The binder covers the peptide-binding groove of the PDZ domain of pro-interleukin-16 from Macaca mulatta, a cleft between a β-strand and an α-helix, and spreads onto the neighbouring face of the sheet. All structures and effects on binding described here come from computation, not experiment.

Target sequence: HVTILHKEEGAGLGFSLAGGADLENKVITVHKVFPNGLASQEGTIQKGNEVLSINGKSLKGTTHNDALAILRQAREPRQAVIVTRK

Starting binder, 94 residues: GPVVEMEAEVDDDRAIEKVARRIRRALNRGRAVRLRVDNKKTGKIRTITITAKFEDEGKMATLSIVDENGKKLKVAFDASDEDIDEVLESTLAQ

In silico complex, binder last:
């Protein structure tokens, strides 16, 4: 599933990520969708969804710190394109 | 590093919110938190250790949450106080 969030530059996406290739939980998943954030307002992204990519950068096989960097970089553009699966 | 020891009983959402804010304040001061929480709704008593790393002048965070069995969860997100509180509240509600 592909979600497009339209946002101001520097704004967060409104969800958190759990996991990483360096952890027991290898799969990068949505941990919390923040109730007043962009992802919640859009309505598609849910806790437990696997996150496959953000803005064309794959999260498959990434360490936790690499996933954090991808999430951080997603703050700058005026849109975020997020690919998820159940 | 310095560790803040906490004990809490949580029986409703307001109690959970108050404990989450106490934990967040300690994390913002660079302290780890070791918490014994008695969740009256689930009947479970848990001991967890919570640490935080902040990056980009505090705008990005990773929380590491370790239970008494050594099971570790790491969560990455934008680090507003509200977002930190939401992650902590979800953890405390288990």
């Amino acid at each position: 599933h592909v979600t497009i969030l339209h946002k101001e530059e520097g704004a967060g996406l409104g969800f958190s990520l759990a996991g990483g290739a360096d952890l027991e939980n290898k799969v990068i998943t949505v941990h919390k969708v923040f109730p007043n954030g962009l992802a919640s307002q859009e309505g598609t992204i849910q806790k437990g969804n696997e996150v496959l990519s953000i803005n064309g950068k794959s999260l498959k096989g990434t360490t936790h710190n690499d996933a954090l960097a991808i999430l951080r970089q997603a703050r700058e553009p005026r849109q975020a394109v997020i690919v998820t699966r159940k | 590093g310095p560790v803040v020891e906490m004990e809490a009983e949580v029986d409703d959402d307001r109690a959970i919110e108050k404990v989450a804010r106490r934990i967040r304040r300690a994390l913002n001061r660079g302290r780890a938190v070791r918490l014994r929480v008695d969740n009256k709704k689930t009947g479970k008593i848990r001991t967890i250790t919570i640490t935080a790393k902040f990056e980009d002048e505090g705008k990005m965070a990773t929380l590491s949450i370790v239970d008494e069995n050594g099971k570790k969860l790491k969560v990455a997100f934008d680090a507003s106080d509200e977002d930190i509180d939401e992650v902590l509240e979800s953890t405390l509600a288990q």

The binder's fifth strand extends the target's sheet, with Lys74 and Ala76 making backbone hydrogen bonds to the target's Gly19 and Leu17. On one side, its fourth strand lies against the target helix bearing His64, Leu68, Leu71 and Arg72. On the other, its second helix covers the target's Lys32, Phe34 and Pro35. Each round makes one replacement in the baseline, the best binder so far.

## Round 1: Phe77Arg

Phe77Arg scores far below the starting design. On the binder's fifth strand, Phe77 rests against the target's Ser16 and Phe34; with arginine there, the binder cannot be placed with confidence. A flexible, charged side chain is probably a poor substitute for a flat ring beside the target's own aromatic residue.

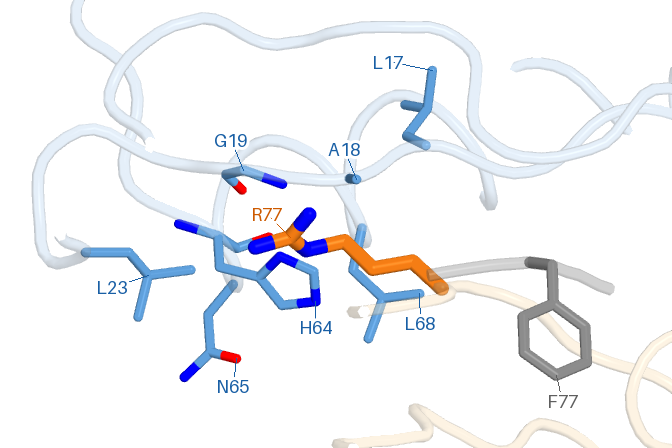
Phe77Arg is overlaid on the baseline pose, with the old side chain gray, the new one orange, and target residues including Leu17, His64 and Leu68 blue. Throughout, dashed lines are the polar contacts of just the one model drawn; the description keeps to bonds found in a majority of the models.

## Round 2: Asp78Asn

Predicted affinity rises with Asp78Asn, which enters the baseline. The aspartate forms a salt bridge with the target's Arg75 and a hydrogen bond to the backbone of its Leu13. Asparagine gives up both, but stays against Arg75 and gains contact with Gly12 in the target's loop. A neutral amide may fit this end of the groove better, perhaps because it costs less to take out of water.

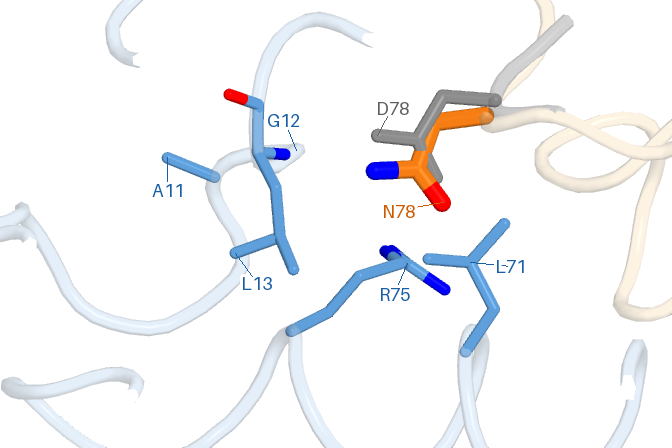
Asp78Asn is shown with the target's Gly12, Leu13 and Arg75.

## Round 3: Ile16Pro

Ile16Pro leaves predicted affinity essentially unchanged and is not kept. Neither residue, in the binder's first helix, makes a lasting contact with the target. Elsewhere, binder Thr91 gains a hydrogen bond to target His31, while binder Arg14 comes near the similarly charged target Lys32; the two effects may cancel.

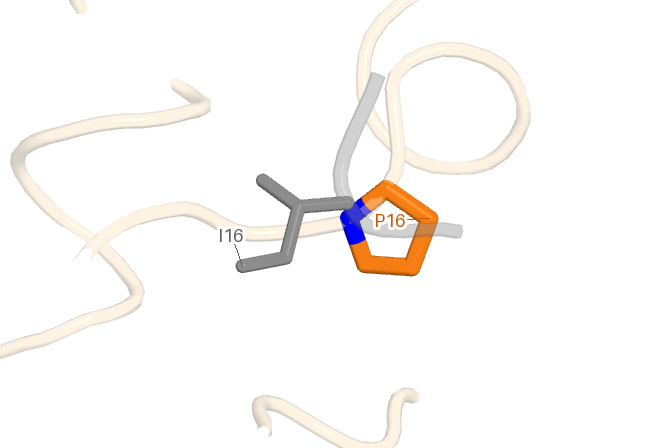
Ile16Pro appears with no target residue near enough to draw.

## Round 4: Lys71Ala

Lys71Ala is expected to hurt binding, so the lysine stays. From the fifth strand it only grazes the target's Glu24, and alanine has no persistent contact. Loss of a loose electrostatic attraction is plausible, though so marginal a contact explains little.

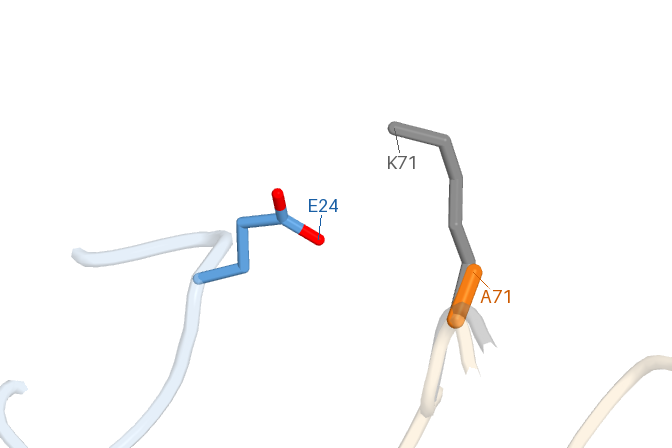
Lys71Ala is drawn beside the target's Glu24.

## Round 5: Asn78Tyr

With Asn78Tyr, predicted affinity falls sharply. Asparagine fits against the target's Gly12 and Arg75, whereas the tyrosine variant has no reliable binding mode. The space between the target's loop and helix may be too tight for a phenol ring.

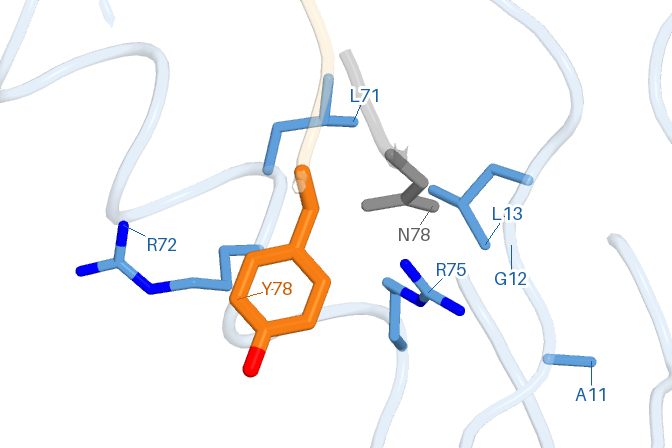
Asn78Tyr is seen among the target's Gly12, Leu13, Arg72 and Arg75.

## Round 6: Asp56Ala

Asp56Ala is expected to reduce affinity greatly. In the baseline, this binder loop residue lies against the target's Arg72 and forms a salt bridge with its Arg75, the former partner of binder Asp78. With alanine, the docking becomes uncertain. The carboxylate probably matters because it offsets this basic patch on the target helix.

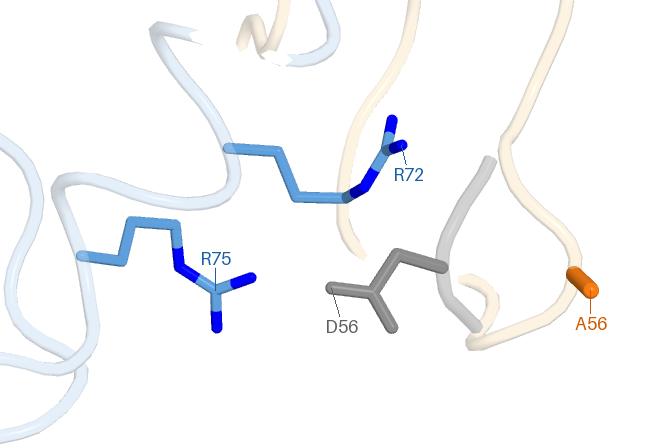
Asp56Ala is superposed on the baseline pose near the target's Arg72 and Arg75.

## Round 7: Ala76Met

The Ala76Met variant scores far below the baseline. Ala76 pairs its backbone with the target's Leu17 and touches Leu68 on the target helix; methionine yields no dependable complex. Strand pairing fixes where a side chain points, so a long one may be unable to fit without prising the strands apart.

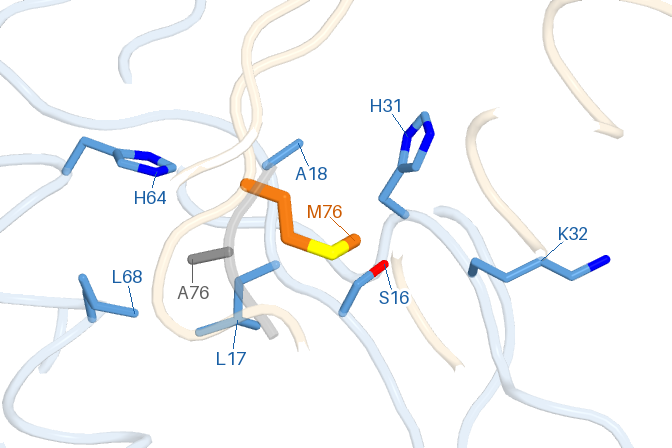
Ala76Met is overlaid on the baseline pose among the target's Leu17, His64 and Leu68.

## Round 8: Phe77His

Predicted affinity falls steeply for Phe77His. Phenylalanine contacts the target's Ser16 and Phe34, but the histidine variant finds no well-defined position. A ring alone is apparently insufficient, and the smaller, more polar imidazole likely offers too little hydrophobic surface.

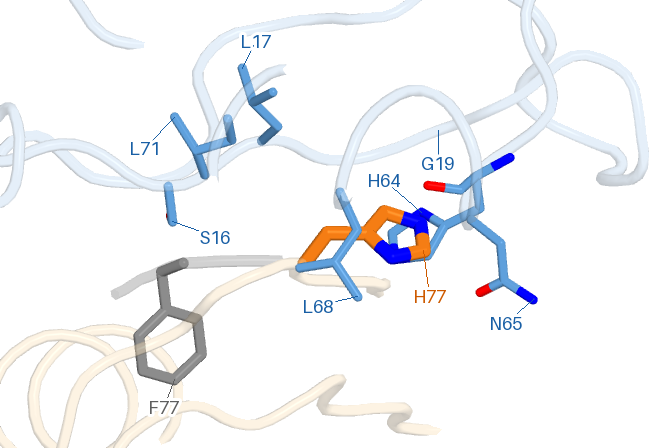
Phe77His is set on the baseline pose with the target's Ser16, Leu17, His64 and Leu68.

## Round 9: Lys59Tyr

Lys59Tyr is expected to hurt binding badly. Lys59, on the binder's fourth strand, lies along the target's Arg75 despite their shared positive charge. Tyrosine removes that repulsion, yet no convincing complex emerges. The flexible lysine may pack here in a way that a rigid ring cannot.

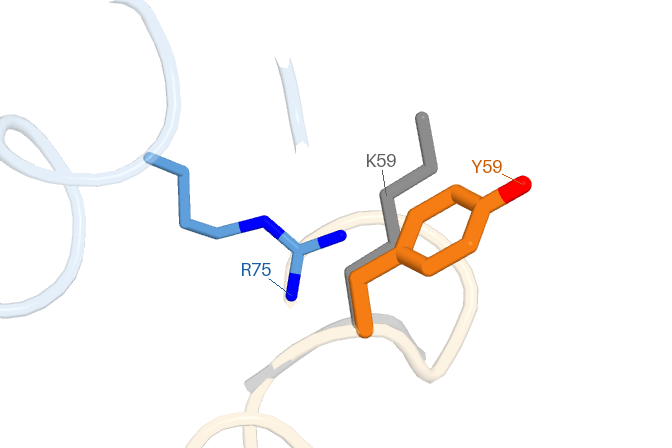
Lys59Tyr is shown next to the target's Arg75.

## Round 10: Phe77Glu

Phe77Glu scores far below the baseline. The ring that meets the target's Ser16 and Phe34 gives way to a carboxylate, and the binder's placement is unresolved. Since either charge fares poorly here, the likely problem is the loss of nonpolar packing.

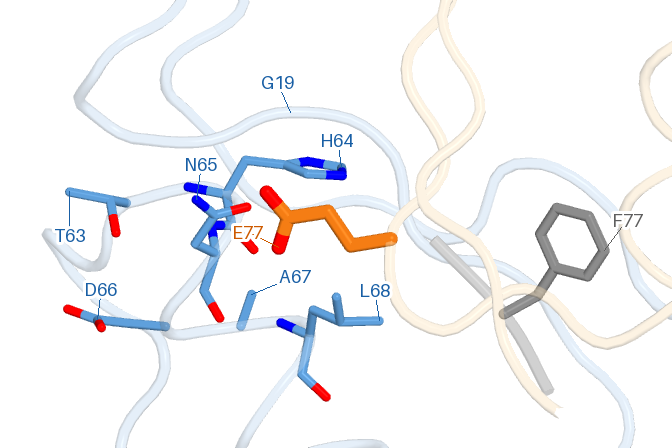
Phe77Glu is superposed on the baseline pose with the target's His64, Asn65 and Leu68.

## Round 11: Asp83Met

For Asp83Met, predicted affinity falls a long way. Asp83, in the binder's second helix, leans on the target's Phe34, and the methionine variant cannot be docked reliably. Methionine ordinarily suits an aromatic neighbour, so this contact does not explain the result.

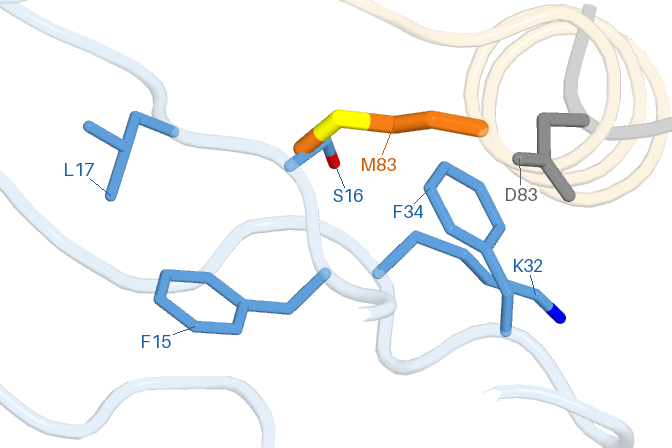
Asp83Met is overlaid on the baseline pose near the target's Ser16, Lys32 and Phe34.

## Round 12: Glu82Pro

Glu82Pro is expected to enhance affinity and is carried forward. The glutamate hydrogen-bonds to the target's Asn36, while proline has no stable target contact, so the gain is not evident from the interface. Proline restricts the backbone and is often favourable near the start of a helix; it may steady the binder's second helix.

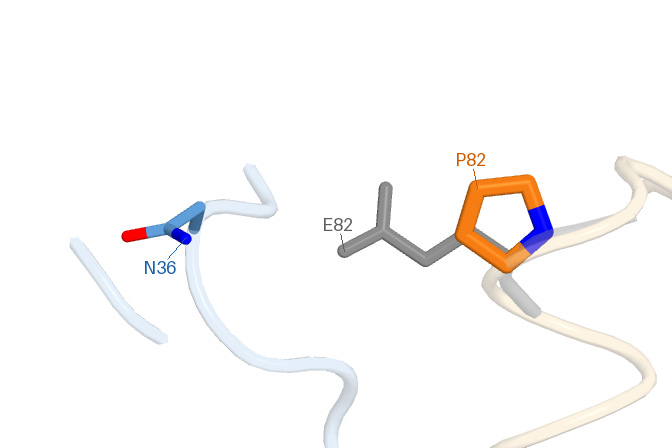
Glu82Pro is drawn with the target's Asn36.

## Round 13: Thr62Ile

Thr62Ile scores far below the new baseline. On the fourth strand, threonine now only brushes the target's His64 and Leu68, and isoleucine leaves the binding mode in doubt. Extra bulk or loss of the hydroxyl could be responsible, but these light contacts do not settle which.

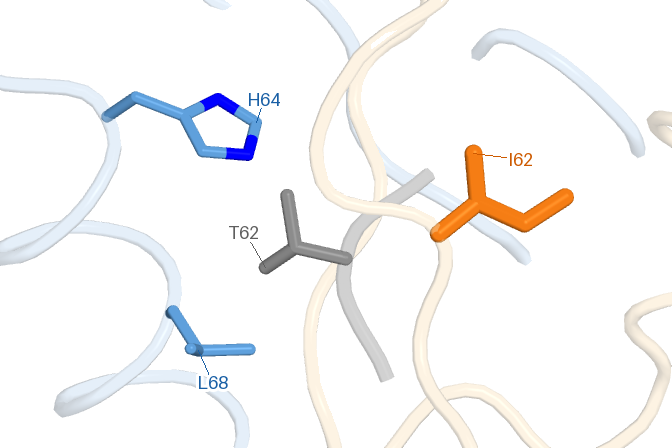
Thr62Ile is set on the baseline pose beside the target's His64 and Leu68.

## Round 14: Val87Leu

Val87Leu is expected to help binding and joins the baseline. From the second helix, valine reaches only the target's Phe34; leucine keeps that contact and extends to its Lys32. Binder Ser90 also gains a hydrogen bond to that lysine, and binder Leu73 settles against target His31, although binder Glu86 loses its packing against the lysine. Leucine's longer reach and greater helix preference plausibly seat the helix better on the target's sheet.

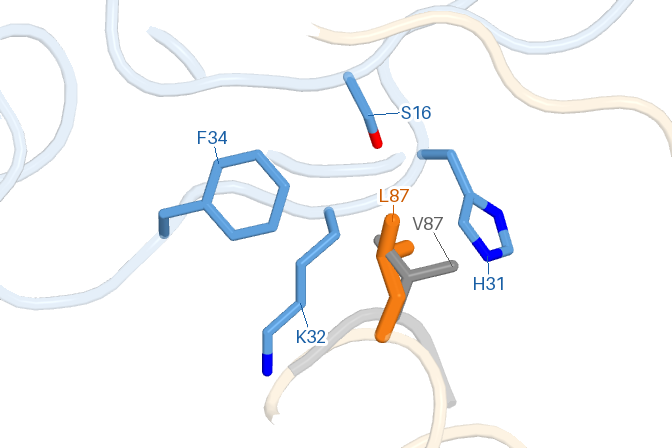
Val87Leu is shown with the target's Ser16, His31, Lys32 and Phe34.

## Round 15: Asn78Pro

Predicted affinity falls heavily with Asn78Pro. Asparagine sits against the target's Gly12 and Arg75, and the proline variant has no trustworthy placement. Lacking a backbone NH and the freedom to extend fully, proline probably distorts this end of the pairing strand.

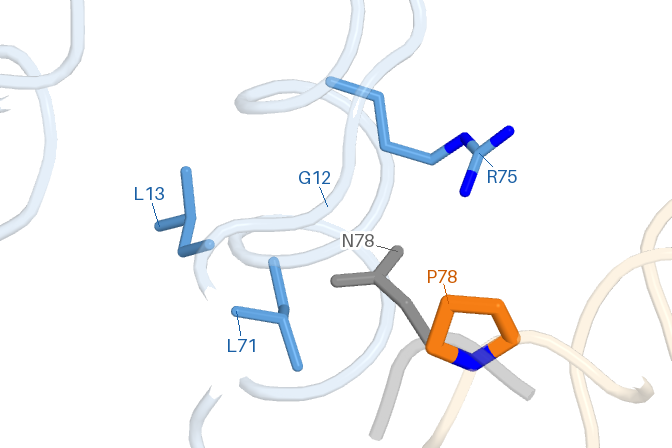
Asn78Pro is superposed on the baseline pose by the target's Gly12, Leu13 and Arg75.

## Round 16: Phe77Ile

Phe77Ile is expected to reduce affinity severely. Isoleucine still touches the target's Ser16 and Phe34, but binder Leu87 loses target Lys32 and Phe34, and binder Leu73 loses target His31. New packing and a hydrogen bond between binder Thr62 and target His64 do not compensate. Hydrophobicity alone seems insufficient: the shape of the phenyl ring may support the packing around it.

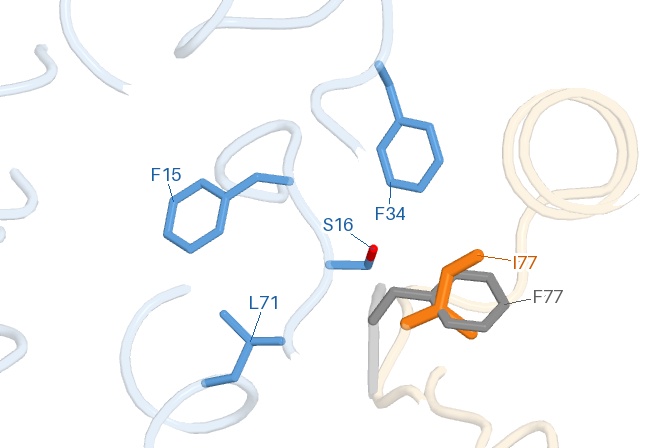
Phe77Ile is seen among the target's Phe15, Ser16, Phe34 and Leu71.

## Round 17: Met60Tyr

Met60Tyr scores far below the baseline. From the fourth strand, methionine nestles against Leu68, Leu71 and Arg72 on the target helix; with tyrosine, no clear bound arrangement is found. A pliable, nonpolar chain can presumably follow this surface where a broad, hydroxyl-tipped ring cannot.

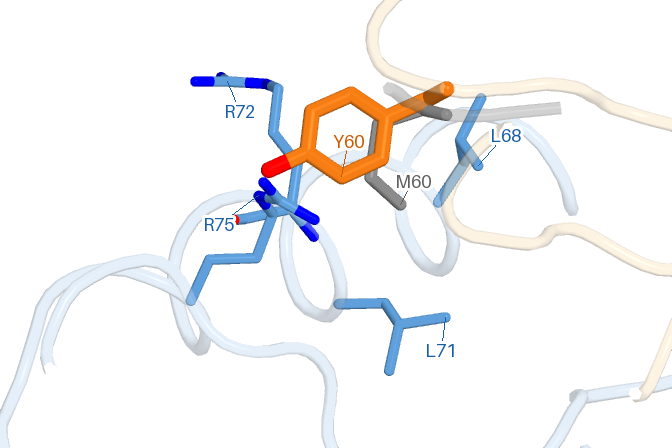
Met60Tyr is overlaid on the baseline pose with the target's Leu68, Leu71, Arg72 and Arg75.

## Round 18: Asn78Leu

Asn78Leu is expected to hurt binding greatly. Leucine is close in shape to the asparagine that meets the target's Gly12 and Arg75, yet the complex becomes ill-defined. Taken with aspartate, tyrosine and proline, this suggests that the site prefers a compact, polar, uncharged residue.

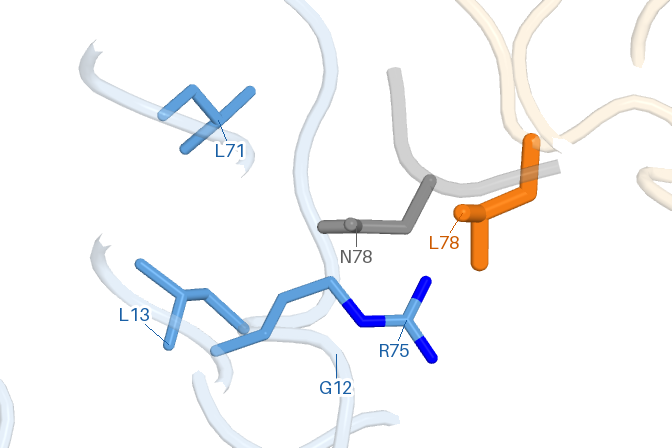
Asn78Leu is drawn with the target's Gly12, Leu13, Leu71 and Arg75.

## Round 19: Glu55Met

With Glu55Met, predicted affinity falls sharply. Glu55, on the binder's third strand, makes only glancing contact with the target's Leu68, and the variant cannot be positioned reliably. That contact does not account for so large a loss, though removing negative charge near the target's basic helix may contribute.

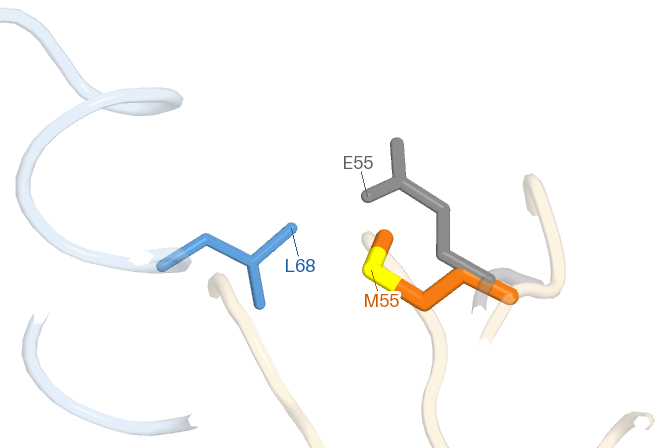
Glu55Met is set on the baseline pose near the target's Leu68.

## The resulting design

The best design is Asp78Asn/Glu82Pro/Val87Leu, which scores far above the start and has a confidently predicted interface.

Final sequence: GPVVEMEAEVDDDRAIEKVARRIRRALNRGRAVRLRVDNKKTGKIRTITITAKFEDEGKMATLSIVDENGKKLKVAFNASDPDIDELLESTLAQ

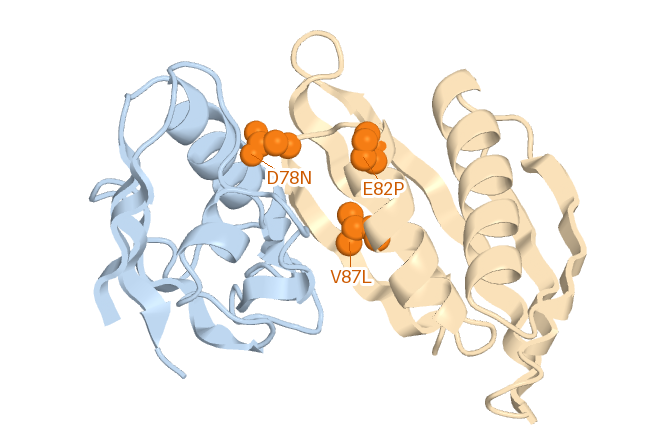
The whole final complex is shown with the target pale blue, the binder pale orange, and the Asp78Asn/Glu82Pro/Val87Leu side chains as orange spheres.

## What this target wants

The predictions favour a binder strand paired along the groove through the backbones of Lys74 and Ala76. That strand does best with a small side chain at 76, phenylalanine at 77 against the target's Ser16 and Phe34, and a neutral amide at 78 against the target's Gly12 and Arg75.

Facing the target helix, they favour a flexible, nonpolar Met60 on the target's Leu68 and Leu71, with the binder's acidic Asp56 and long Lys59 beside the target's arginines. Over the target's Lys32 and Phe34, they favour a binder helix with proline at 82 and leucine at 87, Asp83 against the ring, and Glu86 and Ser90 offering the lysine a salt bridge and a hydrogen bond.

In the binder, the predictions argue against bulk at 76, charged, polar or β-branched substitutes at 77, large hydrophobic residues or proline at 78, and tyrosine at 59 or 60. They also disfavour the nonpolar replacements tried at Glu55, Asp56, Thr62, Lys71 and Asp83, so a polar residue is best not assumed dispensable just because its contact with the target is light.